Student: How does an antibody grip a helical surface where exposed phenylalanines lie among acidic and basic side chains? The target is a DUF1871 domain-containing protein from Bacillales.

Target: MEGSKMLNEKLREVINKWDPLGLGPGAYEVEVVDIIQAVHEIDDLKYLAKRIQFIYEFSFEESIPLPECQKVARRMLLLKETSPYAV

Starting Fv: VH: QVQLVQSGAEVKKPGSSVKVSCKASGYTFKSNAIHWVRQAPGQGLEWMGIISPKSDYAYYNQRFKGRVTITADESTSTAYMELSSLRSEDTAVYYCARLGSGRDALDYWGQGTLVTVSS VL: DIVMTQTPLSLSVTPGQPASISCRSSQSLLHSNGNTYLHWYLQKPGQSPQLLIYKVSNRFSGVPDRFSGSGSGTDFTLKISRVEAEDVGVYYCMQGLTPLFTFGQGTKLEIK

This is the structural model for those sequences.
Amino acid sequence: MEGSKMLNEKLREVINKWDPLGLGPGAYEVEVVDIIQAVHEIDDLKYLAKRIQFIYEFSFEESIPLPECQKVARRMLLLKETSPYAV
Amino acid sequence: QVQLVQSGAEVKKPGSSVKVSCKASGYTFKSNAIHWVRQAPGQGLEWMGIISPKSDYAYYNQRFKGRVTITADESTSTAYMELSSLRSEDTAVYYCARLGSGRDALDYWGQGTLVTVSS
Amino acid sequence: DIVMTQTPLSLSVTPGQPASISCRSSQSLLHSNGNTYLHWYLQKPGQSPQLLIYKVSNRFSGVPDRFSGSGSGTDFTLKISRVEAEDVGVYYCMQGLTPLFTFGQGTKLEIK
Repeated sequence: MEGSKMLNEKLREVINKWDPLGLGPGAYEVEVVDIIQAVHEIDDLKYLAKRIQFIYEFSFEESIPLPECQKVARRMLLLKETSPYAV
Repeated sequence: QVQLVQSGAEVKKPGSSVKVSCKASGYTFKSNAIHWVRQAPGQGLEWMGIISPKSDYAYYNQRFKGRVTITADESTSTAYMELSSLRSEDTAVYYCARLGSGRDALDYWGQGTLVTVSS
Repeated sequence: DIVMTQTPLSLSVTPGQPASISCRSSQSLLHSNGNTYLHWYLQKPGQSPQLLIYKVSNRFSGVPDRFSGSGSGTDFTLKISRVEAEDVGVYYCMQGLTPLFTFGQGTKLEIK
């Protein structure tokens, strides 16, 4: 399995388990794709957290508190940085 | 009445920058995102980016690679789009448009701003 | 990017006759919230685009009922039951599923 695919699968698991709006499995398939792309493009924690907040605001017109977005962003950046497949 | 009024046409030289304004009225400015779309002569529509006043966040089409900056001034209910390092292929009409509540599409559009880039 | 493909790219119609424009997306525009984010715009000559139909089949305020939209998933249709001279222009479909909005190439409608 390619290194990017393994990282993306781990990121998908983190995002789906997070479930910040309480909508259950399968509710965030569009958002998961957008967030994974953001993780690959952004290294800055605060900027990634704001991007995540925007993704959910756009899709659901709901504002997830920035500290919650920061927690999940930190977890995902750690996965990216400690991945043996990171470039 | 929701209305978006844009700044006037501009003629620019290659390598320079342009900043187009979009003044909104008839609704609460912070409640709806503003998008920017351009149209080269005889061509289709190309999405450039969005400013979300709620999250204070701008997101861009990567085809512009950091040449575009979108901002908003809540005190004047005005959005701005600045495009730098202009090239002749940037000659286009630039539109602002409001994203309708409930994501009901781009419901109201500005009149457009022609930017001509020529040497 | 979600690619939007319109057919035909040009359409010549006798006044009073129906017209039909097809739009296909490279992936489903259905969101888990039950909405399908496919929209239609008309750009009349010399004017800004104007919203006609949002979320597949909802007519925007002031749009005549001779305009209707249908479709699901990746395949969508805009219909004009009786074309009038004021309907001349370029019709665009657009996906609004993700923030990176994309438009079809446009369909130019002309009167014969």

Tutor: It has to cover greasy rings while accommodating their charged neighbours. Every structure and binding effect here, however believable, is computed rather than measured. Numbering is sequential along each chain; antibody residues carry VH or VL, and unlabelled ones belong to the target.

Student: Take VH Tyr59 to Asp with VL Thr98 to Tyr. The tyrosine rests on Arg51 and Phe54; the threonine grazes Val30, Asp34 and Phe58.

Tutor: Predicted affinity falls sharply. The aspartate forms a salt bridge with Arg51 and the new tyrosine meets Val30, but VL Pro99 leaves Phe54 and Phe58. A charge pair apparently cannot replace the lost packing.

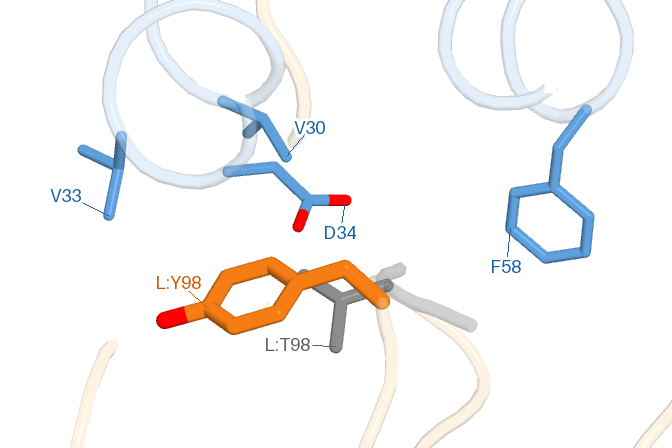
VL Thr98 to Tyr near Val30, Asp34 and Phe58, with the old side chain gray, the new orange and target residues blue. Throughout, dashed lines are the polar contacts of just the one model drawn; a bond that most other predictions lack is treated as absent in the text.

Student: What about VH Ala33 to Asn and VH Tyr57 to Phe? The alanine has no stable contact; the tyrosine, in CDR-H2, lies against Lys50, Arg51 and Phe54.

Tutor: This mutant scores above the start and becomes the current lead. The phenylalanine also reaches Tyr47, the asparagine skims the target, and VL Thr98 gains a hydrogen bond to Asp34. Shedding the hydroxyl may help the ring settle, though either change could be responsible.

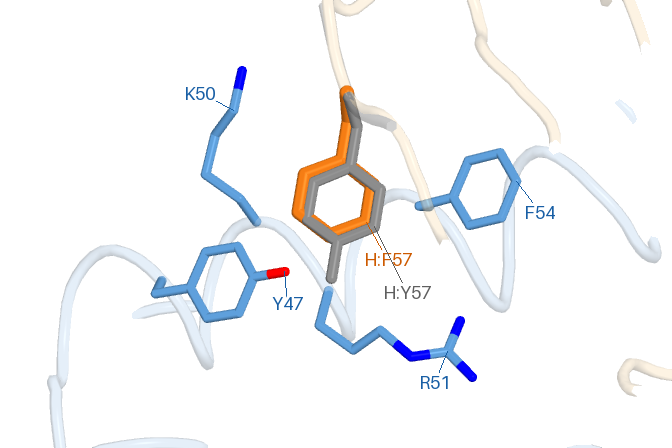
VH Tyr57 to Phe beside Tyr47, Lys50, Arg51 and Phe54.

Student: And VH Ser101 to Lys with VL Leu97 to Trp? The serine brushes Glu61; the leucine sits on Val30.

Tutor: Together they are predicted to impair binding severely. Both keep their neighbours, but hydrogen bonds from VH Arg103 to Ser59 and VL Thr98 to Asp34 disappear. Perhaps the added bulk displaces both CDR3 loops.

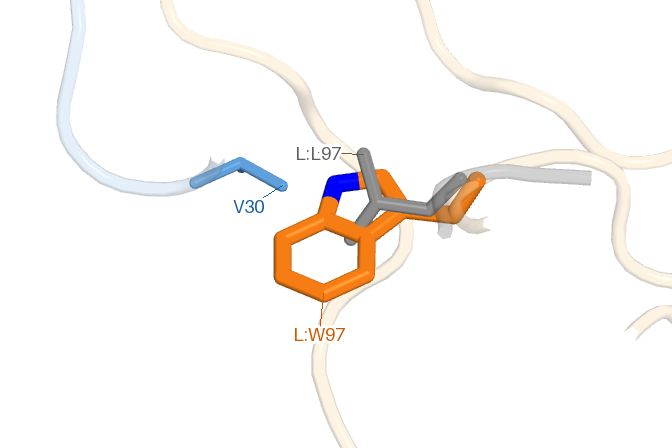
VL Leu97 to Trp beside Val30.

Student: Consider VH Asn32 to His and VH Phe57 to Tyr. The asparagine has no regular partner; the ring touches Tyr47, Lys50, Arg51 and Phe54.

Tutor: Predicted affinity falls. The histidine stays unengaged, while the tyrosine hydrogen-bonds to Arg51 but loses Tyr47, possibly a poor exchange in this setting.

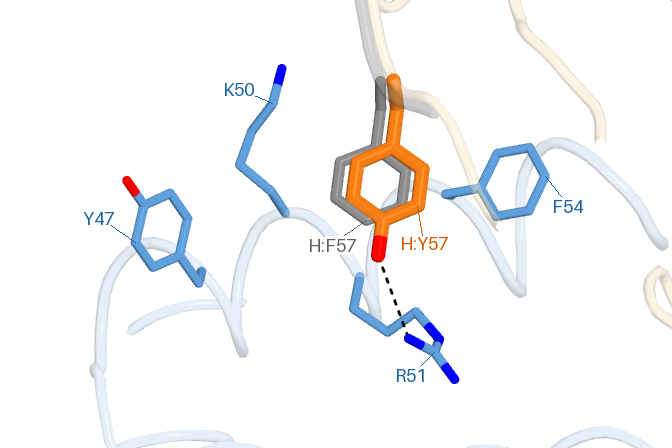
VH Phe57 to Tyr among Tyr47, Lys50, Arg51 and Phe54.

Student: What of VH Ser52 to Arg with VL Asn33 to Tyr? The serine touches Phe54 and hydrogen-bonds to Glu57; the asparagine just reaches Ser59.

Tutor: That scores far below the current lead. No reliable binding geometry emerges, so crowding at the serine's small site is only a guess.

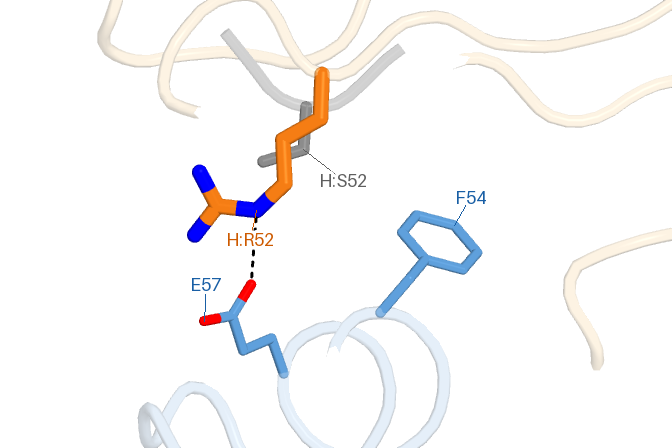
VH Ser52 to Arg near Phe54 and Glu57.

Student: How about VH Arg103 to Met and VL Ser32 to Val? The arginine lies on Phe58 and bonds to Ser59's backbone; the serine bonds to Ala27's.

Tutor: Predicted affinity falls steeply. The methionine makes no lasting contact, the valine merely touches Ala27, and VH Asp104 comes close to the like-charged Glu61. Losing those backbone hydrogen bonds probably matters.

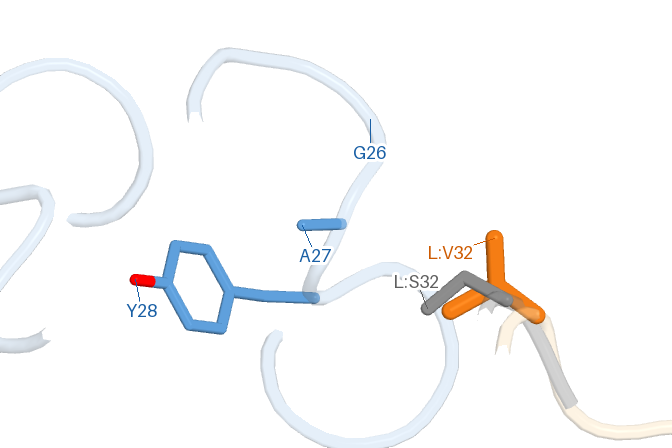
VL Ser32 to Val beside Gly26, Ala27 and Tyr28.

Student: Suppose VH Phe57 to Ile accompanies VH Ala58 to Phe. The ring spans Tyr47, Lys50, Arg51 and Phe54; the alanine grazes Tyr47.

Tutor: The mutant scores far below the current lead. Isoleucine keeps only Lys50 and Phe54, and the new phenylalanine hardly reaches Arg51. A ring next door seems a poor substitute.

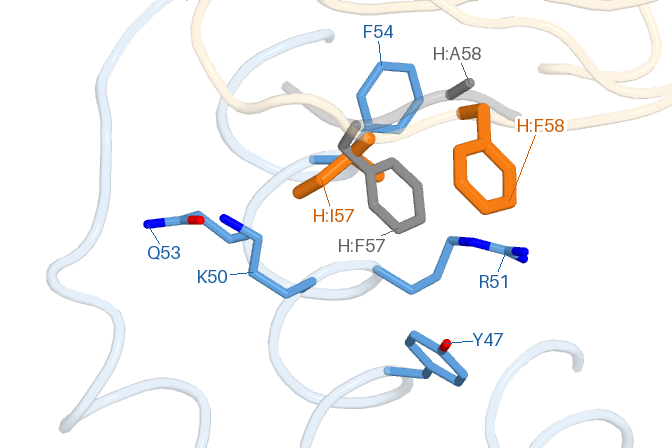
VH Phe57 to Ile and VH Ala58 to Phe near Tyr47, Lys50, Arg51 and Phe54.

Student: And VH Ser55 to Arg with VH Phe57 to Ser? Beside that same ring, the original serine hydrogen-bonds to Glu57 and, through backbone, to Lys50.

Tutor: Predicted affinity falls a long way, and the complex has no trustworthy arrangement. Removing the ring plausibly costs packing, but no contacts confirm it.

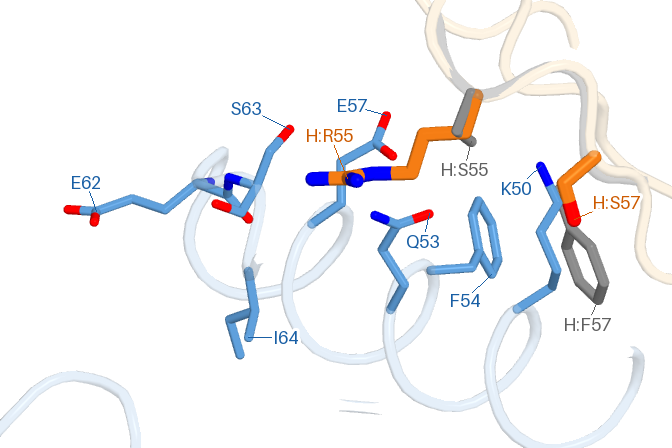
VH Ser55 to Arg and VH Phe57 to Ser, overlaid on the earlier pose near Lys50, Phe54 and Glu57.

Student: What about VH Ser101 to Asp and VL Phe101 to His? The serine skims Glu61; the phenylalanine, in CDR-L3, meets Phe58.

Tutor: The pair is predicted to improve binding and is carried forward. Histidine keeps Phe58, and aspartate still only skims Glu61. VH Tyr59 bonds to Arg51 and VL Pro99 picks up Phe54, though VL Thr98 loses its Asp34 bond. The benefit may be indirect.

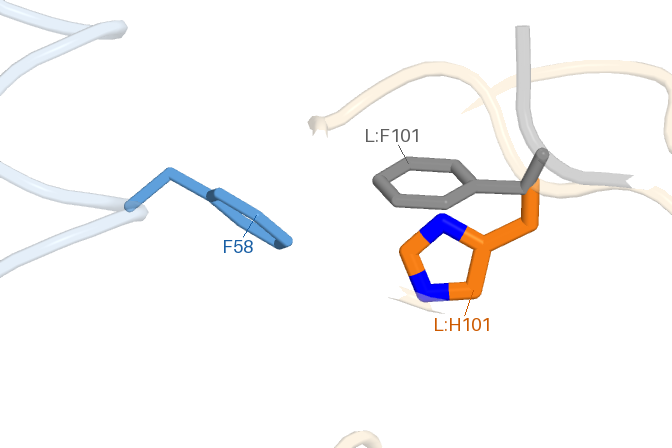
VL Phe101 to His beside Phe58.

Student: Take VH Asp101 to Ser with VL His31 to Tyr. The aspartate brushes Glu61; the histidine contacts Val30 and Phe60 and hydrogen-bonds to Glu31.

Tutor: It scores below the current lead. Tyrosine retains Val30 and Glu31 but loses Phe60. Histidine may fit better, although the reversion could also contribute.

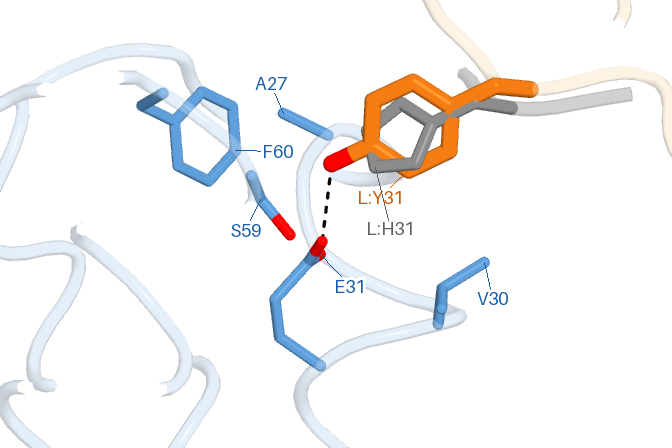
VL His31 to Tyr among Val30, Glu31 and Phe60.

Student: How do VH Asp56 to Ser and VH Tyr59 to Arg fare? The aspartate grazes Lys50; the tyrosine leans on Arg51 and bonds to it.

Tutor: They are predicted to impair binding greatly, leaving the placement uncertain. Removing an acid and adding a base near Lys50 and Arg51 could cause repulsion.

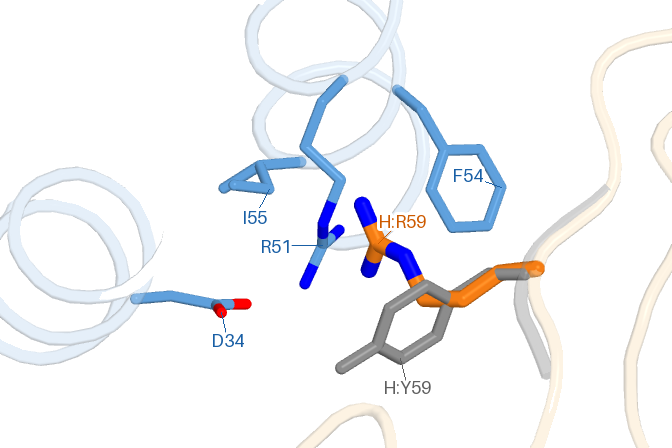
VH Tyr59 to Arg, overlaid on the earlier pose near Asp34, Arg51 and Phe54.

Student: And VL Leu97 to Asn with VL Pro99 to Leu? The leucine covers Val30, the proline Phe54 and Phe58.

Tutor: Predicted affinity falls heavily. The new leucine retains both rings, but asparagine scarcely reaches Val30, and VH hydrogen bonds to Lys50 and Arg51 vanish. Lost nonpolar cover or loop stiffness might explain it.

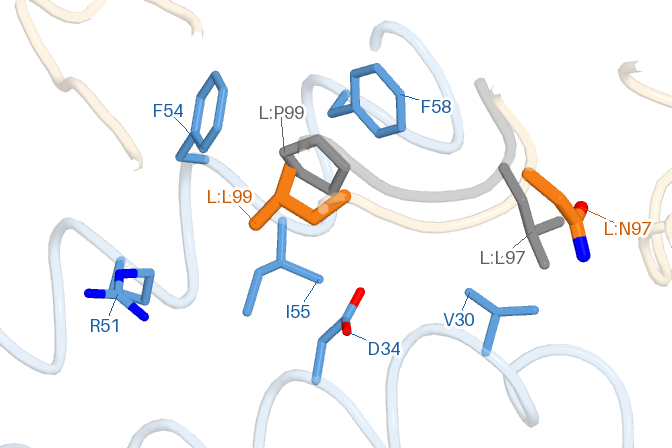
VL Pro99 to Leu and VL Leu97 to Asn near Val30, Phe54 and Phe58.

Student: Consider VH Phe57 to Tyr with VL His101 to Phe. The phenylalanine occupies its patch from Tyr47 to Phe54; the histidine touches Phe58.

Tutor: This scores far below the current lead. Tyrosine again trades Tyr47 for an Arg51 bond, and Phe58 stays covered. VH Ser55 and VH Tyr59 lose their bonds to Lys50 and Arg51, which may contribute.

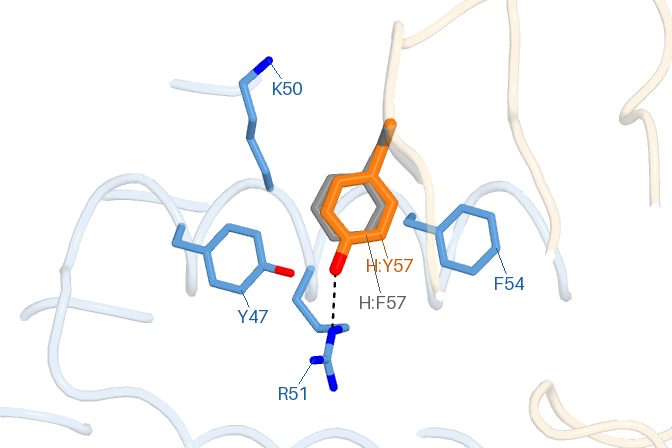
VH Phe57 to Tyr beside Tyr47, Arg51 and Phe54.

Student: What if VH Phe57 to Tyr comes instead with VH Leu99 to Gln? That CDR-H3 leucine rests on Phe58.

Tutor: Predicted affinity is about unchanged, so the current lead stays. Tyrosine makes the same trade, glutamine only grazes Phe58, and VL Thr98 settles against Asp34. The glutamine may offset a cost of the tyrosine.

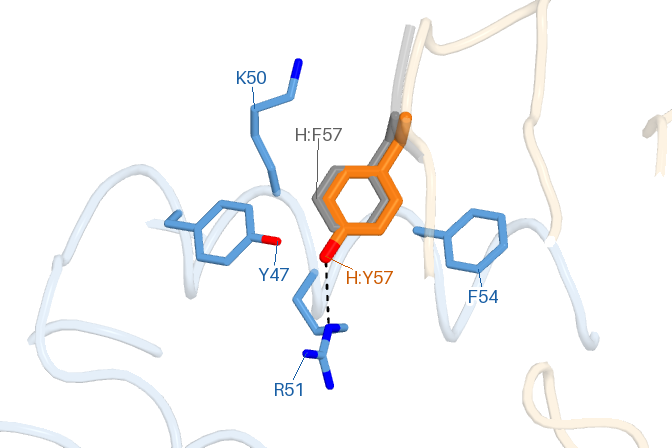
VH Phe57 to Tyr near Tyr47, Lys50, Arg51 and Phe54.

Student: And VH Asp101 to Ser with VL His101 to Tyr? The aspartate skims Glu61; the histidine lies against Phe58.

Tutor: Predicted affinity falls. The replacements keep those same contacts, which leaves the decline unexplained.

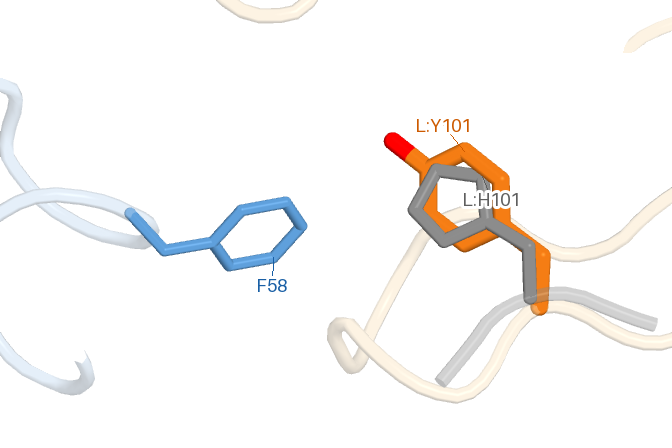
VL His101 to Tyr beside Phe58.

Student: Take VH Ser55 to Leu with VH Leu99 to Gln. The serine bonds to Lys50 and Glu57; the leucine meets Phe58.

Tutor: Predicted affinity rises, making this the current lead. The new leucine lies along Gln53, Phe54 and Glu57, glutamine brushes Phe58, and VH Tyr59 regains Phe54. Broader packing may outweigh the lost hydrogen bonds to Lys50, Arg51 and Glu57, though neither change is tested alone.

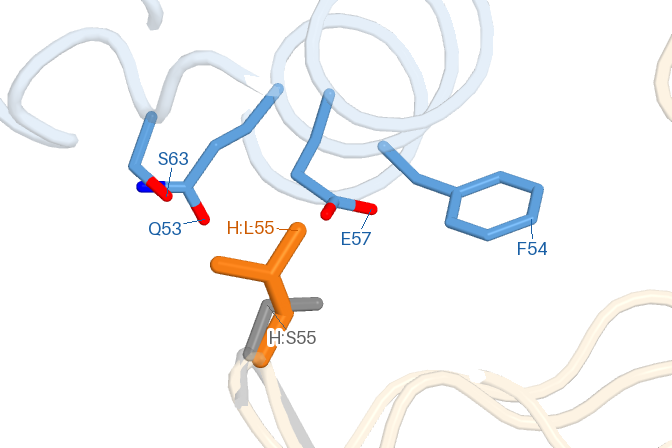
VH Ser55 to Leu beside Gln53, Phe54 and Glu57.

Student: What about VH Leu55 to Arg and VL Pro99 to Arg? The leucine covers Gln53, Phe54 and Glu57, the proline Phe54 and Phe58.

Tutor: The mutant scores far below the current lead, with no dependable pose. Long charged side chains probably suit this aromatic patch poorly.

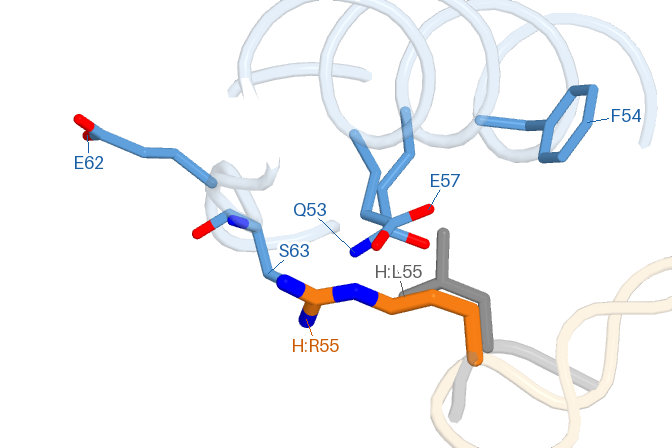
VH Leu55 to Arg, overlaid on the earlier pose near Gln53, Phe54 and Glu57.

Student: And VH Ile50 to Leu with VH Gly102 to Phe? The isoleucine touches Phe54 and Phe58; the glycine's backbone bonds to Glu61.

Tutor: It scores about level, and neither change is kept. Leucine holds only Phe54, while VH Tyr59 gains Asp34. The Glu61 bond survives, presumably because it needs no particular side chain.

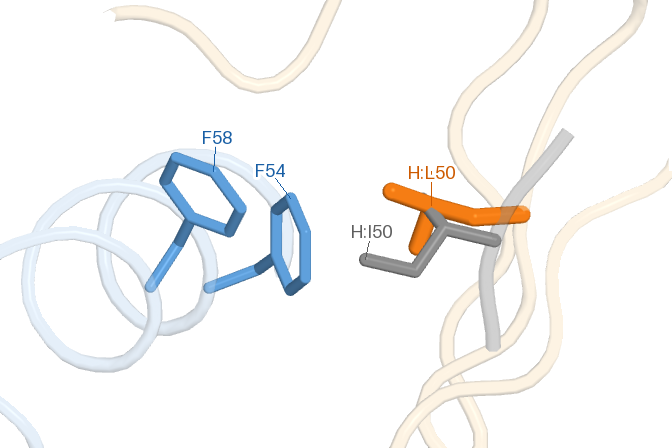
VH Ile50 to Leu beside Phe54 and Phe58.

Student: Which design comes out best overall?

Tutor: The one combining VH Ala33 to Asn, Ser55 to Leu, Tyr57 to Phe, Leu99 to Gln and Ser101 to Asp with VL Phe101 to His. Its predicted affinity is far above the start's, and its interface is confidently modelled.

Final Fv: VH: QVQLVQSGAEVKKPGSSVKVSCKASGYTFKSNNIHWVRQAPGQGLEWMGIISPKLDFAYYNQRFKGRVTITADESTSTAYMELSSLRSEDTAVYYCARQGDGRDALDYWGQGTLVTVSS VL: DIVMTQTPLSLSVTPGQPASISCRSSQSLLHSNGNTYLHWYLQKPGQSPQLLIYKVSNRFSGVPDRFSGSGSGTDFTLKISRVEAEDVGVYYCMQGLTPLHTFGQGTKLEIK

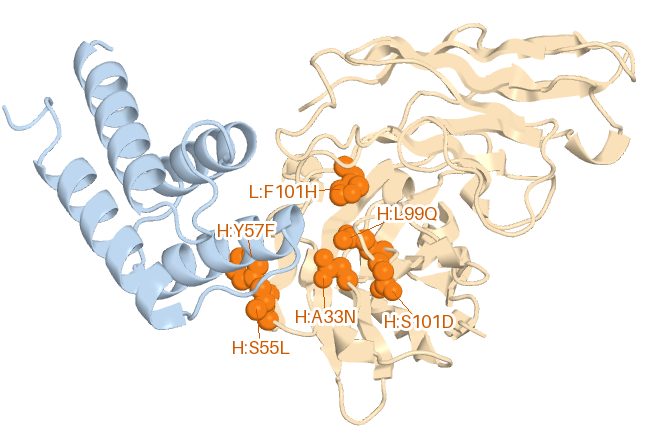
The final complex, with the target pale blue, the binder pale orange and side chains differing from the start as orange spheres.

Student: So what does this target want from a binder?

Tutor: The predictions favor largely nonpolar cover over Phe54 and Phe58, from VH Ile50, VH Leu55 and VL Pro99, with VL His101 alongside. They favor rings against Arg51, namely VH Tyr59 and VH Phe57, the latter also reaching Tyr47, and a medium aliphatic residue, VL Leu97, on Val30. Around that core, the preferred designs keep hydrogen bonds from VL His31 to Glu31, VL Ser32 to Ala27, VH Arg103 to Ser59 and the VH Gly102 backbone to Glu61, while VH Ser52 stays small.

The warnings are tentative because the changes come in pairs. The predictions discourage arginine at VH 52, VH 55 or VL 99, either charge at VH 59, losing the ring at VH 57, and tryptophan or asparagine at VL 97.